The target is a DUF2384 domain-containing protein from Shewanella.

Target sequence: MKNVNELDEHSLNVGLKTVLTILDKWGCASQDVAKLLLMPNYDSTRCYEAKGLSEAQIIRLSYILNIHTSLKCYFSNPDNVYGFMNMKNSNPPFYGKKPLDVLINGTEQEFEVVMNALDSLIIR

Starting nanobody binder, numbered sequentially along the chain: QVQLVESGGGLVQPGGSLRLSCVDSRSSFRVYDKNWYRQAPGKERELVAALTRLGGTDYADSVKGRFTISRDNAKNTVYLQMRDLKPEDTAVYYCNLLLPFLSIQTPWGQGTQVTVSS

Predicted starting complex, target first:
């Protein structure tokens, strides 16, 4: 039986591919992507489909997309748009860590903290 | 899994006010855009008000200046403040959360009935 997710599956596949591209440009290794997307056997040489993603995985995709959008709004230079997450940052909430490492080592709570910090850059 | 619960509807005279509430029990409330829709008998569901995660708002022309969408992230609640209500506003009102880039919406709740009549 087909379900309501058929139309959502196409959008999820586009979103997943977009997020994987973003993470590659942020400089993530396969083990980083595995942690970020809750995909413990992630291998960059494989094709992945959105079918079967959990709610938790989908929410992580959404956080990454929102973070990337804020970076694009704040920076005009692509080197900063894609490089910001992998640069050590002395400002709260990063306290000398890379924003990317805060996400990799964190839970969904850390994704929200980072998203809110970047939102503050574009709303102020 | 708990779904969105709309409340605050009722019978009101033309020119009156109501505040609708929509509570989401999901932990990721802040990541969503928030929307209010309405559906009058025999009509399609229509978007009434939208609030982006970052605070941008948009309204249907028929309600602009009279309705205000807002949220309380601490309470996982989105509001629709309705003022100067008209008989044409009579409908079942639904809230809905959207993950923008993924085009994923929350399931529809039962809605809350607003009836504007003298």
């Amino acid at each position: 039986m087909k379900n309501v997710n058929e139309l959502d599956e196409h959008s999820l596949n586009v979103g997943l591919k977009t997020v994987l591209t973003i993470l590659d440009k942020w400089g993530c290794a396969s083990q980083d992507v595995a942690k970020l997307l809750l995909m413990p056997n992630y291998d960059s040489t494989r094709c992945y489909e959105a079918k079967g993603l959990s709610e938790a995985q989908i929410i992580r995709l959404s956080y990454i997309l929102n973070i990337h959008t804020s970076l694009k709004c704040y920076f005009s230079n692509p080197d900063n748009v894609y490089g910001f997450m992998n640069m050590k940052n002395s400002n709260p909430p990063f306290y000398g860590k890379k924003p990317l490492d805060v996400l990799i080592n964190g839970t969904e709570q850390e994704f929200e903290v980072v998203m809110n910090a970047l939102d503050s850059l574009i709303i102020r | 899994q708990v779904q969105l619960v709309e409340s605050g509807g009722g019978l009101v005279q033309p020119g009156g006010s109501l505040r609708l509430s929509c509570v989401d029990s999901r932990s990721s409330f802040r990541v969503y855009d928030k929307n209010w829709y309405r559906q009058a008998p025999g009509k399609e569901r229509e978007l009434v008000a939208a609030l982006t995660r970052l605070g941008g708002t948009d309204y249907a022309d028929s309600v602009k200046g009279r309705f205000t969408i807002s949220r309380d992230n601490a309470k996982n609640t989105v509001y629709l403040q309705m003022r100067d209500l008209k008989p044409e506003d009579t409908a079942v009102y639904y809230c809905n959360l959207l993950l923008p880039f993924l085009s994923i919406q929350t399931p529809w709740g039962q809605g809350t009935q607003v009836t504007v009549s003298s």

All structures and binding effects described here were computed, not measured.

The first variant carried L99Y in the binder's CDR3, where Leu99 lay against the target's Ile59 and Ser62. The predicted verdict was much weaker binding than the starting design, which remained the current lead. The variant could not be placed reliably on the target, perhaps because a tyrosine ring did not fit the space leucine had filled.

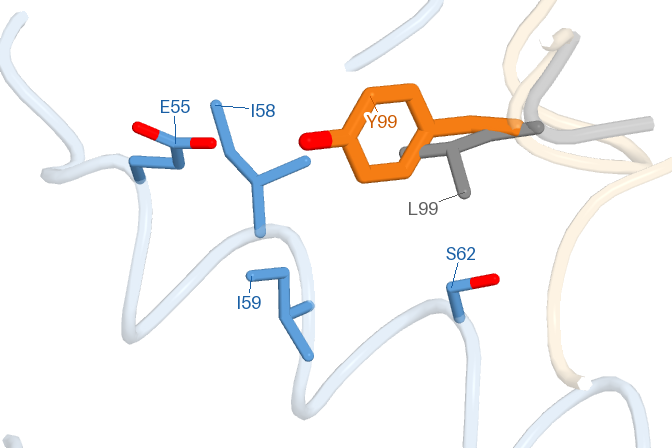
L99Y near target Glu55, Ile58, Ile59 and Ser62, with the old side chain gray, the new one orange and the target's residues blue. Dashes in these pictures mark polar contacts in a single prediction; a bond that most other predictions lack is treated as absent in the text.

V31N changed a CDR1 valine that rested on the target's Ser62 and Tyr63. Once the swap was made, the predicted interaction was badly undermined. No dependable binding arrangement emerged. A polar amide was probably a poor substitute for a nonpolar side chain against this helix.

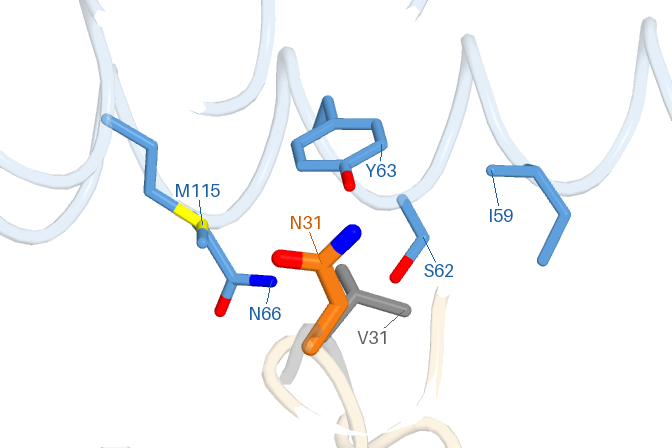
V31N, with the variant laid onto the earlier design's pose, near target Ser62, Tyr63 and Met115.

S103G removed a CDR3 side chain that only grazed the target's Asp8 and Ser11. This variant's predicted affinity rose, and it became the current lead. Gly103 made no steady contact itself. Elsewhere, the binder's Val31 gained a backbone hydrogen bond to target Asn66 and its Pro107 reached target Met1, while its Leu99 left target Ser62. Glycine's backbone freedom may have let the loop settle more comfortably.

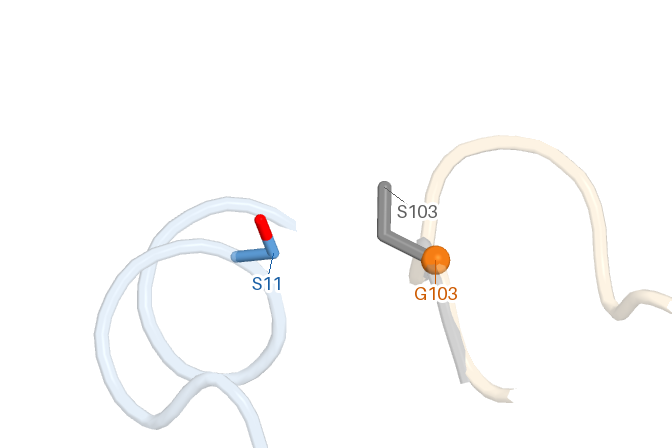
S103G beside target Ser11.

L99N, F101Y and L102I came together in CDR3. On the target, Leu99 had touched Ile59, Phe101 had touched Leu65 and Thr69, and Leu102 had lain against Leu12, Ser62 and Leu65. The computed consequence was weaker binding, and the swaps were dropped. Asn99 met target Ser62, Tyr101 kept Leu65 and hydrogen-bonded to Thr69, and Ile102 traded Ser62 for Leu7. The binder's Pro107 also lost target Met1. Added polarity may have suited this nonpolar surface poorly, but no single swap could be blamed.

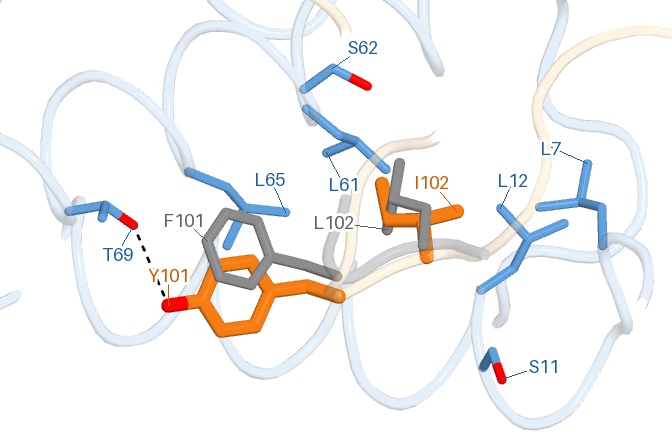
L102I and F101Y near target Leu7, Leu12, Ser62, Leu65 and Thr69.

R53H replaced a CDR2 arginine that lay along the target's Asn66 and Met115, hydrogen-bonded to the Asn66 backbone and formed a salt bridge with Asp119. With this swap applied, predicted binding fell sharply. The complex could not be modelled with confidence. Histidine is shorter and mostly uncharged, so it probably could not preserve the salt bridge.

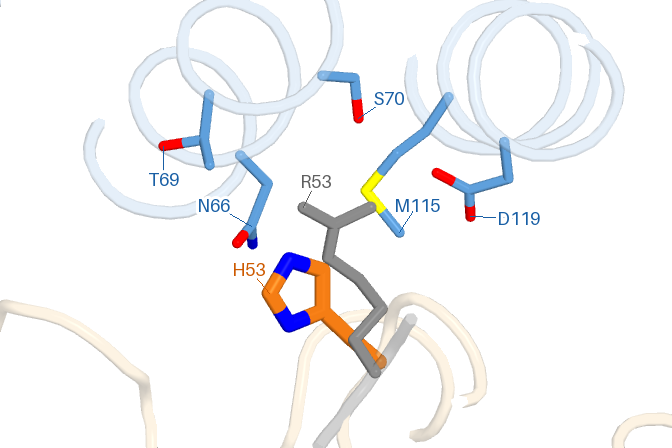
R53H near target Asn66, Met115 and Asp119.

S27F altered a CDR1 serine in only slight contact with the target's Glu108 and Glu112. The computed verdict was that binding worsened. Phe27 spread over target Glu108, Gln109 and Glu112. The binder's Tyr32 and Leu99 gained contacts, but its Val31 and Arg53 lost their hydrogen bonds to target Asn66. A large ring on this acidic patch may have disturbed better interactions nearby.

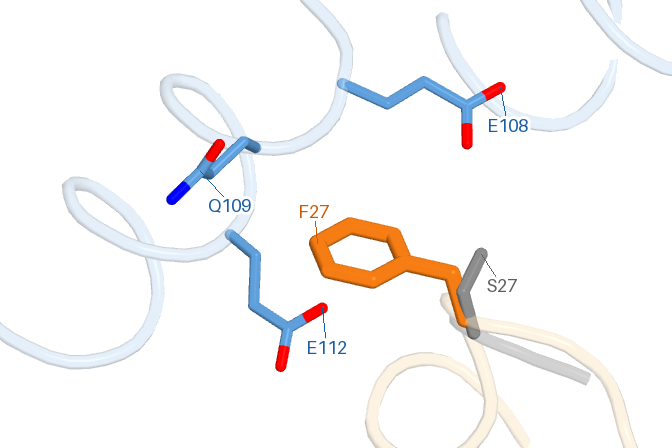
S27F near target Glu108, Gln109 and Glu112.

The next variant combined V31I and Y32W in CDR1 with Q105R in CDR3. Val31 had touched the target's Ser62 and Tyr63 and made a backbone hydrogen bond to Asn66. Tyr32 had skimmed target Met1 and Ile59, and Gln105 had shared a backbone hydrogen bond with target Lys2. Once these swaps were made, the predicted interaction strengthened, and the current lead took on all three. Ile31 extended to target Met115, Trp32 settled against target Ile59, and Arg105 held no steady contact. The binder's Ser28 also reached target Ile59, while its Leu99 moved from there to Ser62. Fuller nonpolar coverage by CDR1 was a plausible cause, though this variant could not apportion the credit.

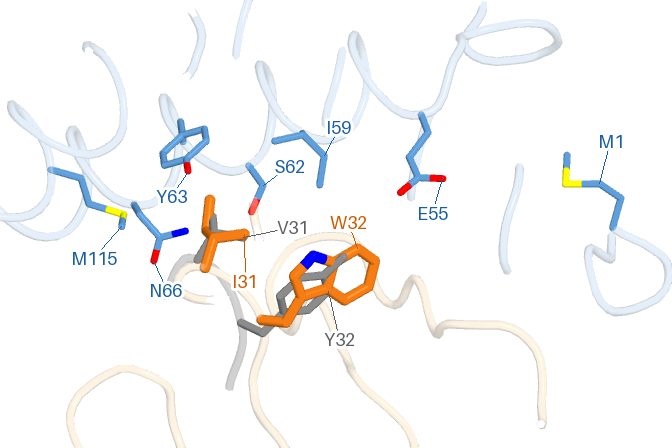
V31I and Y32W near target Ile59, Ser62, Tyr63 and Met115.

S27R and I31T in CDR1 were joined by R53Y in CDR2. Ser27 had hydrogen-bonded to the target's Glu108, and Ile31 had covered its Ser62, Tyr63 and Met115. Arg53 had engaged target Asn66, Met115 and Asp119. The variant's predicted affinity sank far below the current lead's, and its position on the target was uncertain. Losing the salt bridge and making position 31 more polar both echoed earlier setbacks, but neither was isolated here.

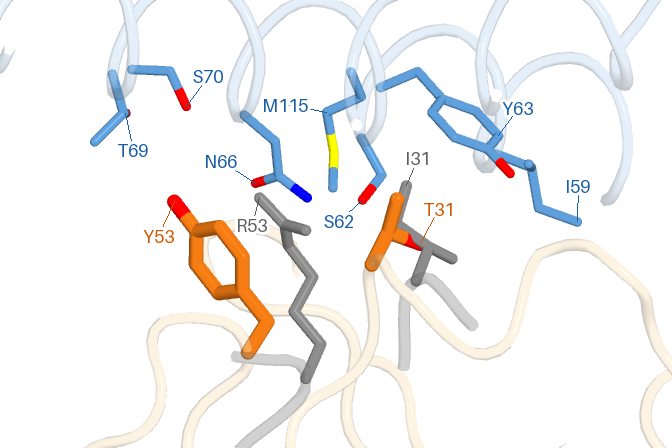
I31T and R53Y near target Ser62, Tyr63, Asn66 and Met115.

I31V restored the original valine where the binder's Ile31 spanned target Ser62, Tyr63 and Met115. The modelled consequence was weaker binding, so isoleucine stayed. Val31 kept Ser62 and Tyr63 but fell short of Met115, and the binder's Phe101 lost target Asn66. This single reversal suggested that isoleucine's extra carbon had contributed to the earlier gain.

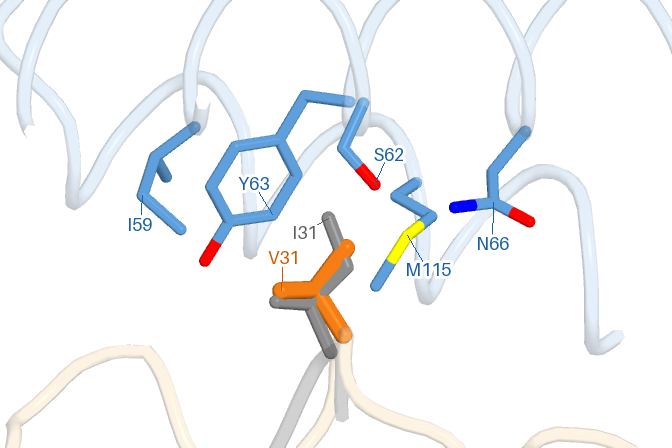
I31V near target Ser62, Tyr63 and Met115.

S28L enlarged a CDR1 serine that sat against the target's Ile59. With leucine there, predicted binding went down steeply. Leu28 touched target Ile59 and Tyr63, and the binder's Arg53 gained hydrogen bonds. However, binder residues Trp32, Ile31 and Phe101 lost target Ile59, Ser62 and Asn66, respectively. The larger side chain seemed to crowd its neighbours out of place.

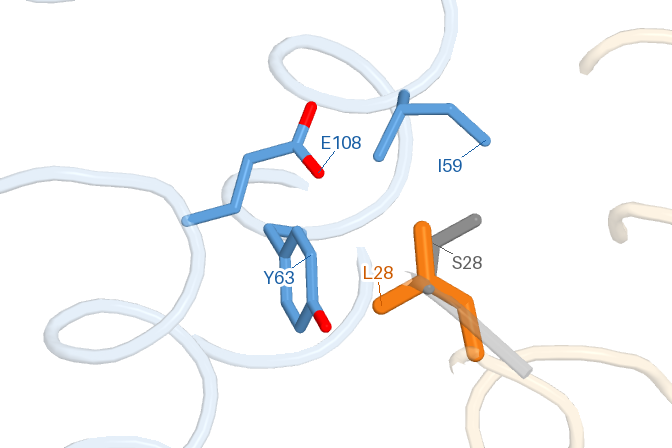
S28L near target Ile59, Tyr63 and Glu108.

F101T removed a CDR3 ring that lay across the target's Leu65, Asn66 and Thr69. The predicted verdict was that binding held about steady, and the current lead kept phenylalanine. Thr101 retained target Leu65 and hydrogen-bonded to Ser62. The binder's Leu102 gained target Ile58, while its Arg53 lost a hydrogen bond to target Asn66. The gains may have offset the losses, making the ring dispensable.

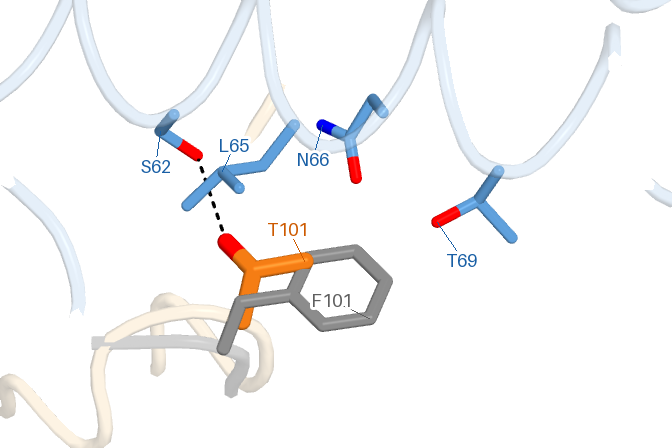
F101T near target Ser62, Leu65, Asn66 and Thr69.

L99Y, L102F and G103E were combined in CDR3. Leu99 had touched the target's Ser62, Leu102 had rested on its Leu12, Ser62 and Leu65, and Gly103 had brushed its Asp8. Once these were made, the predicted interaction was severely undermined, with no trustworthy placement of the binder. L99Y alone had done similar harm in the starting design, though a second ring or a negative charge near target Asp8 could also have contributed.

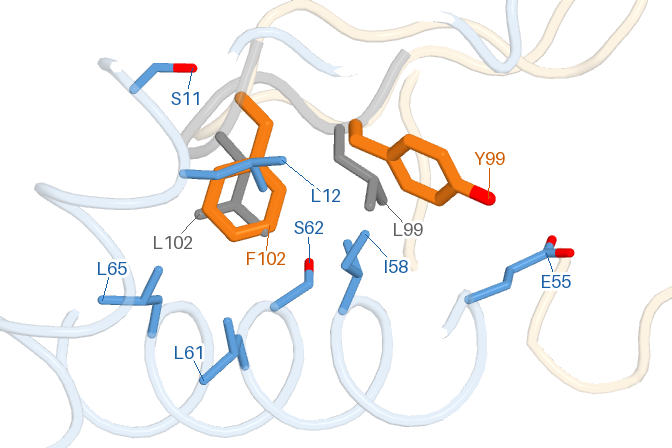
L102F and L99Y near target Leu12, Ile58, Ser62 and Leu65.

R30S shortened a CDR1 arginine that leaned on the target's Glu112 and formed a salt bridge with it. The variant's predicted affinity stayed roughly level with the current lead's, and arginine was retained. Ser30 hydrogen-bonded to the same glutamate. A neutral polar contact apparently sufficed, so this salt bridge seemed to matter little.

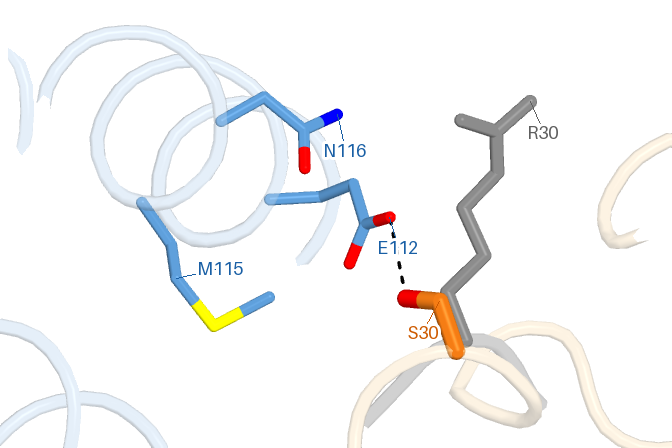
R30S near target Glu112, Met115 and Asn116.

I31A trimmed to a methyl group the CDR1 side chain covering target Ser62, Tyr63 and Met115. The computed consequence was far weaker binding. The binder shifted, leaving Ala31 against target Glu112 and Met115, with a backbone hydrogen bond to Glu112. The binder's Arg26 lost its salt bridge to target Glu55, and its Ser28 and Trp32 came off target Ile59. Nonpolar bulk at position 31 probably kept CDR1 seated.

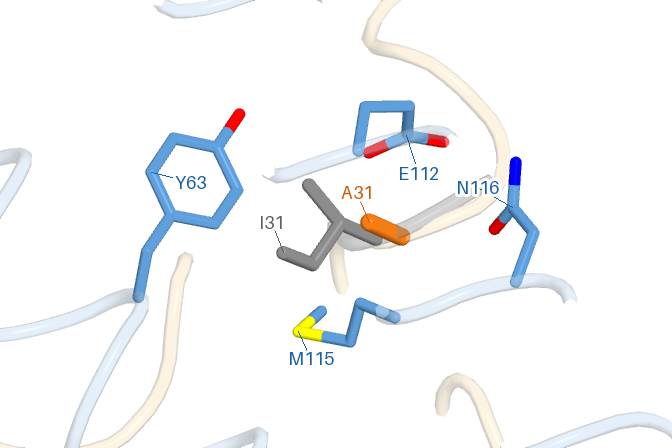
I31A, with the old binder laid onto the new pose, near target Tyr63, Glu112 and Met115.

L99I moved the branch point of a CDR3 side chain that touched the target's Ser62. With this swap applied, predicted binding dropped a long way. Ile99 still met Ser62, but the binder's Trp32 lost target Ile59, its Ile31 slid from target Ser62 to Ile59, and its Phe101 lost target Asn66. Leucine's particular shape may have supported both loops, although the contacts did not fully explain so large an effect.

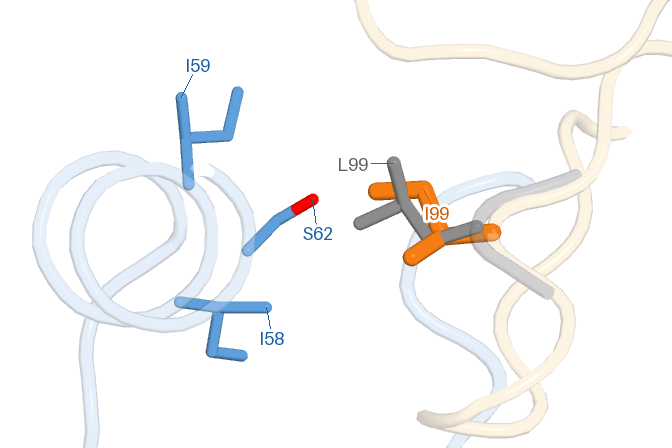
L99I near target Ile58, Ile59 and Ser62.

L102F was then tried alone, at the CDR3 leucine lying against target Leu12, Ser62 and Leu65. The modelled verdict was weaker binding. Phe102 kept those partners and added target Gly15, Ile58 and Leu61, yet the binder's Ile31 and Leu99 lost target Ser62 and its Phe101 lost target Thr69. The ring may have wedged between the target's helices at its neighbours' expense.

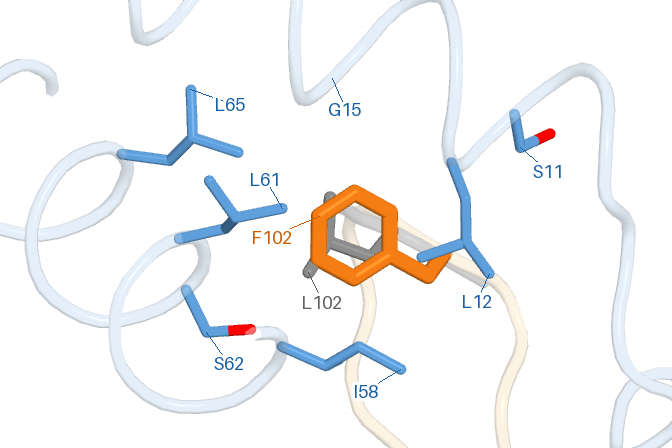
L102F near target Leu12, Gly15, Ile58, Leu61 and Leu65.

L102I put an isomer in place of the same leucine, against target Leu12, Ser62 and Leu65. Once it was made, the predicted interaction weakened. Ile102 additionally reached target Ile58 and Leu61, while the binder's Ile31 moved from target Ser62 to Ile59. The contacts offered no clear cause, but together with L102F the result suggested that shape mattered more here than broad contact.

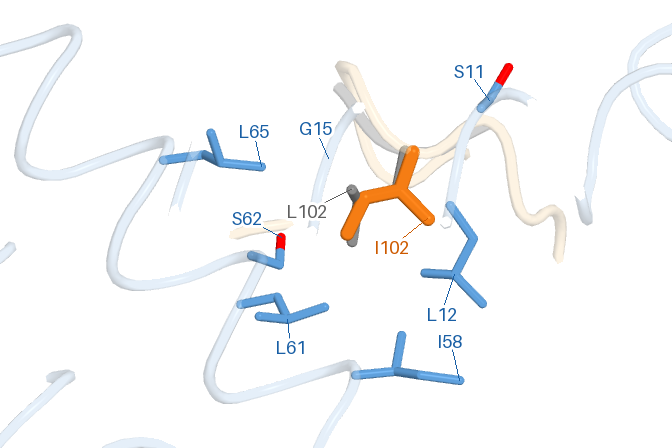
L102I near target Leu12, Ile58, Leu61, Ser62 and Leu65.

I104T changed a CDR3 isoleucine that touched the target's Leu12. This variant's predicted affinity rose above the current lead's, and the swap was kept. Thr104 lay against target Asn5 and Leu7, the binder's Arg105 formed a backbone-to-backbone hydrogen bond with target Glu6, and its Leu102 reached target Leu61. The binder's Phe101 gave up target Asn66 and Thr69, and its Ile31 traded target Ser62 for Ile59. A smaller, more polar residue may have let CDR3 pair with the target's N-terminal loop.

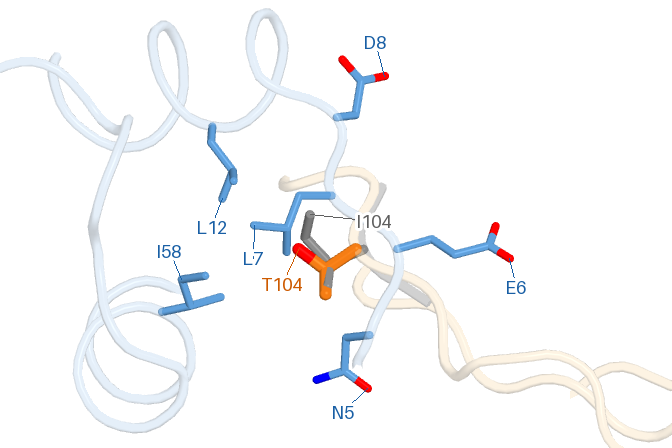
I104T near target Asn5, Glu6, Leu7 and Leu12.

That variant was the best overall. It carried V31I, Y32W, S103G, I104T and Q105R, had a confidently modelled interface, and was predicted to bind far better than the starting design.

Final binder sequence: QVQLVESGGGLVQPGGSLRLSCVDSRSSFRIWDKNWYRQAPGKERELVAALTRLGGTDYADSVKGRFTISRDNAKNTVYLQMRDLKPEDTAVYYCNLLLPFLGTRTPWGQGTQVTVSS

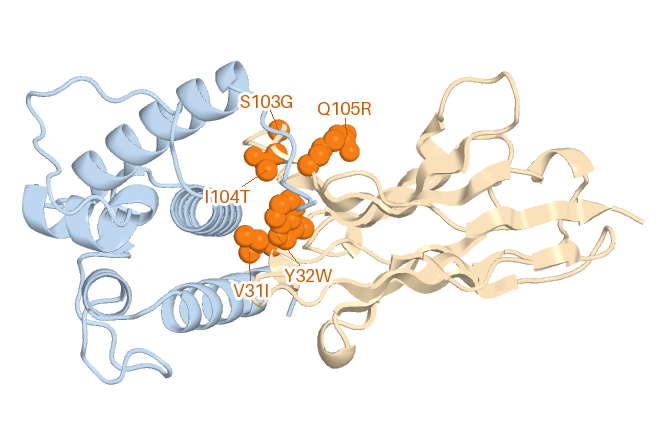
The whole final complex, with the target pale blue, the binder pale orange and the side chains that differ from the start as orange spheres.

The predictions favored a closely fitted nonpolar core along the target helix running from Ile59 to Asn66. Isoleucine was the best residue tried at binder position 31, bridging target Ile59, Tyr63 and Met115, while smaller or polar residues fared worse. Trp32 covered target Ile59 beside it, though its own contribution was never isolated. Leucine was preferred at binder position 99, over target Ser62, and at 102, between target Leu12, Leu61 and Leu65.

Around that core, the predictions favored the long, positively charged Arg53 for target Asp119, and small serines at binder positions 27 and 28. Gly103 and Thr104 suited the stretch of CDR3 approaching the target's N-terminal loop. Binder positions 30 and 101 were more forgiving, accepting serine and threonine, respectively.

The changes to avoid, on these predictions, were replacing Arg53, shrinking Ile31, adding bulk at binder positions 27 or 28, and putting aromatic rings or isoleucine at 99 or 102. Several such swaps touched more of the target and were still predicted to bind less well.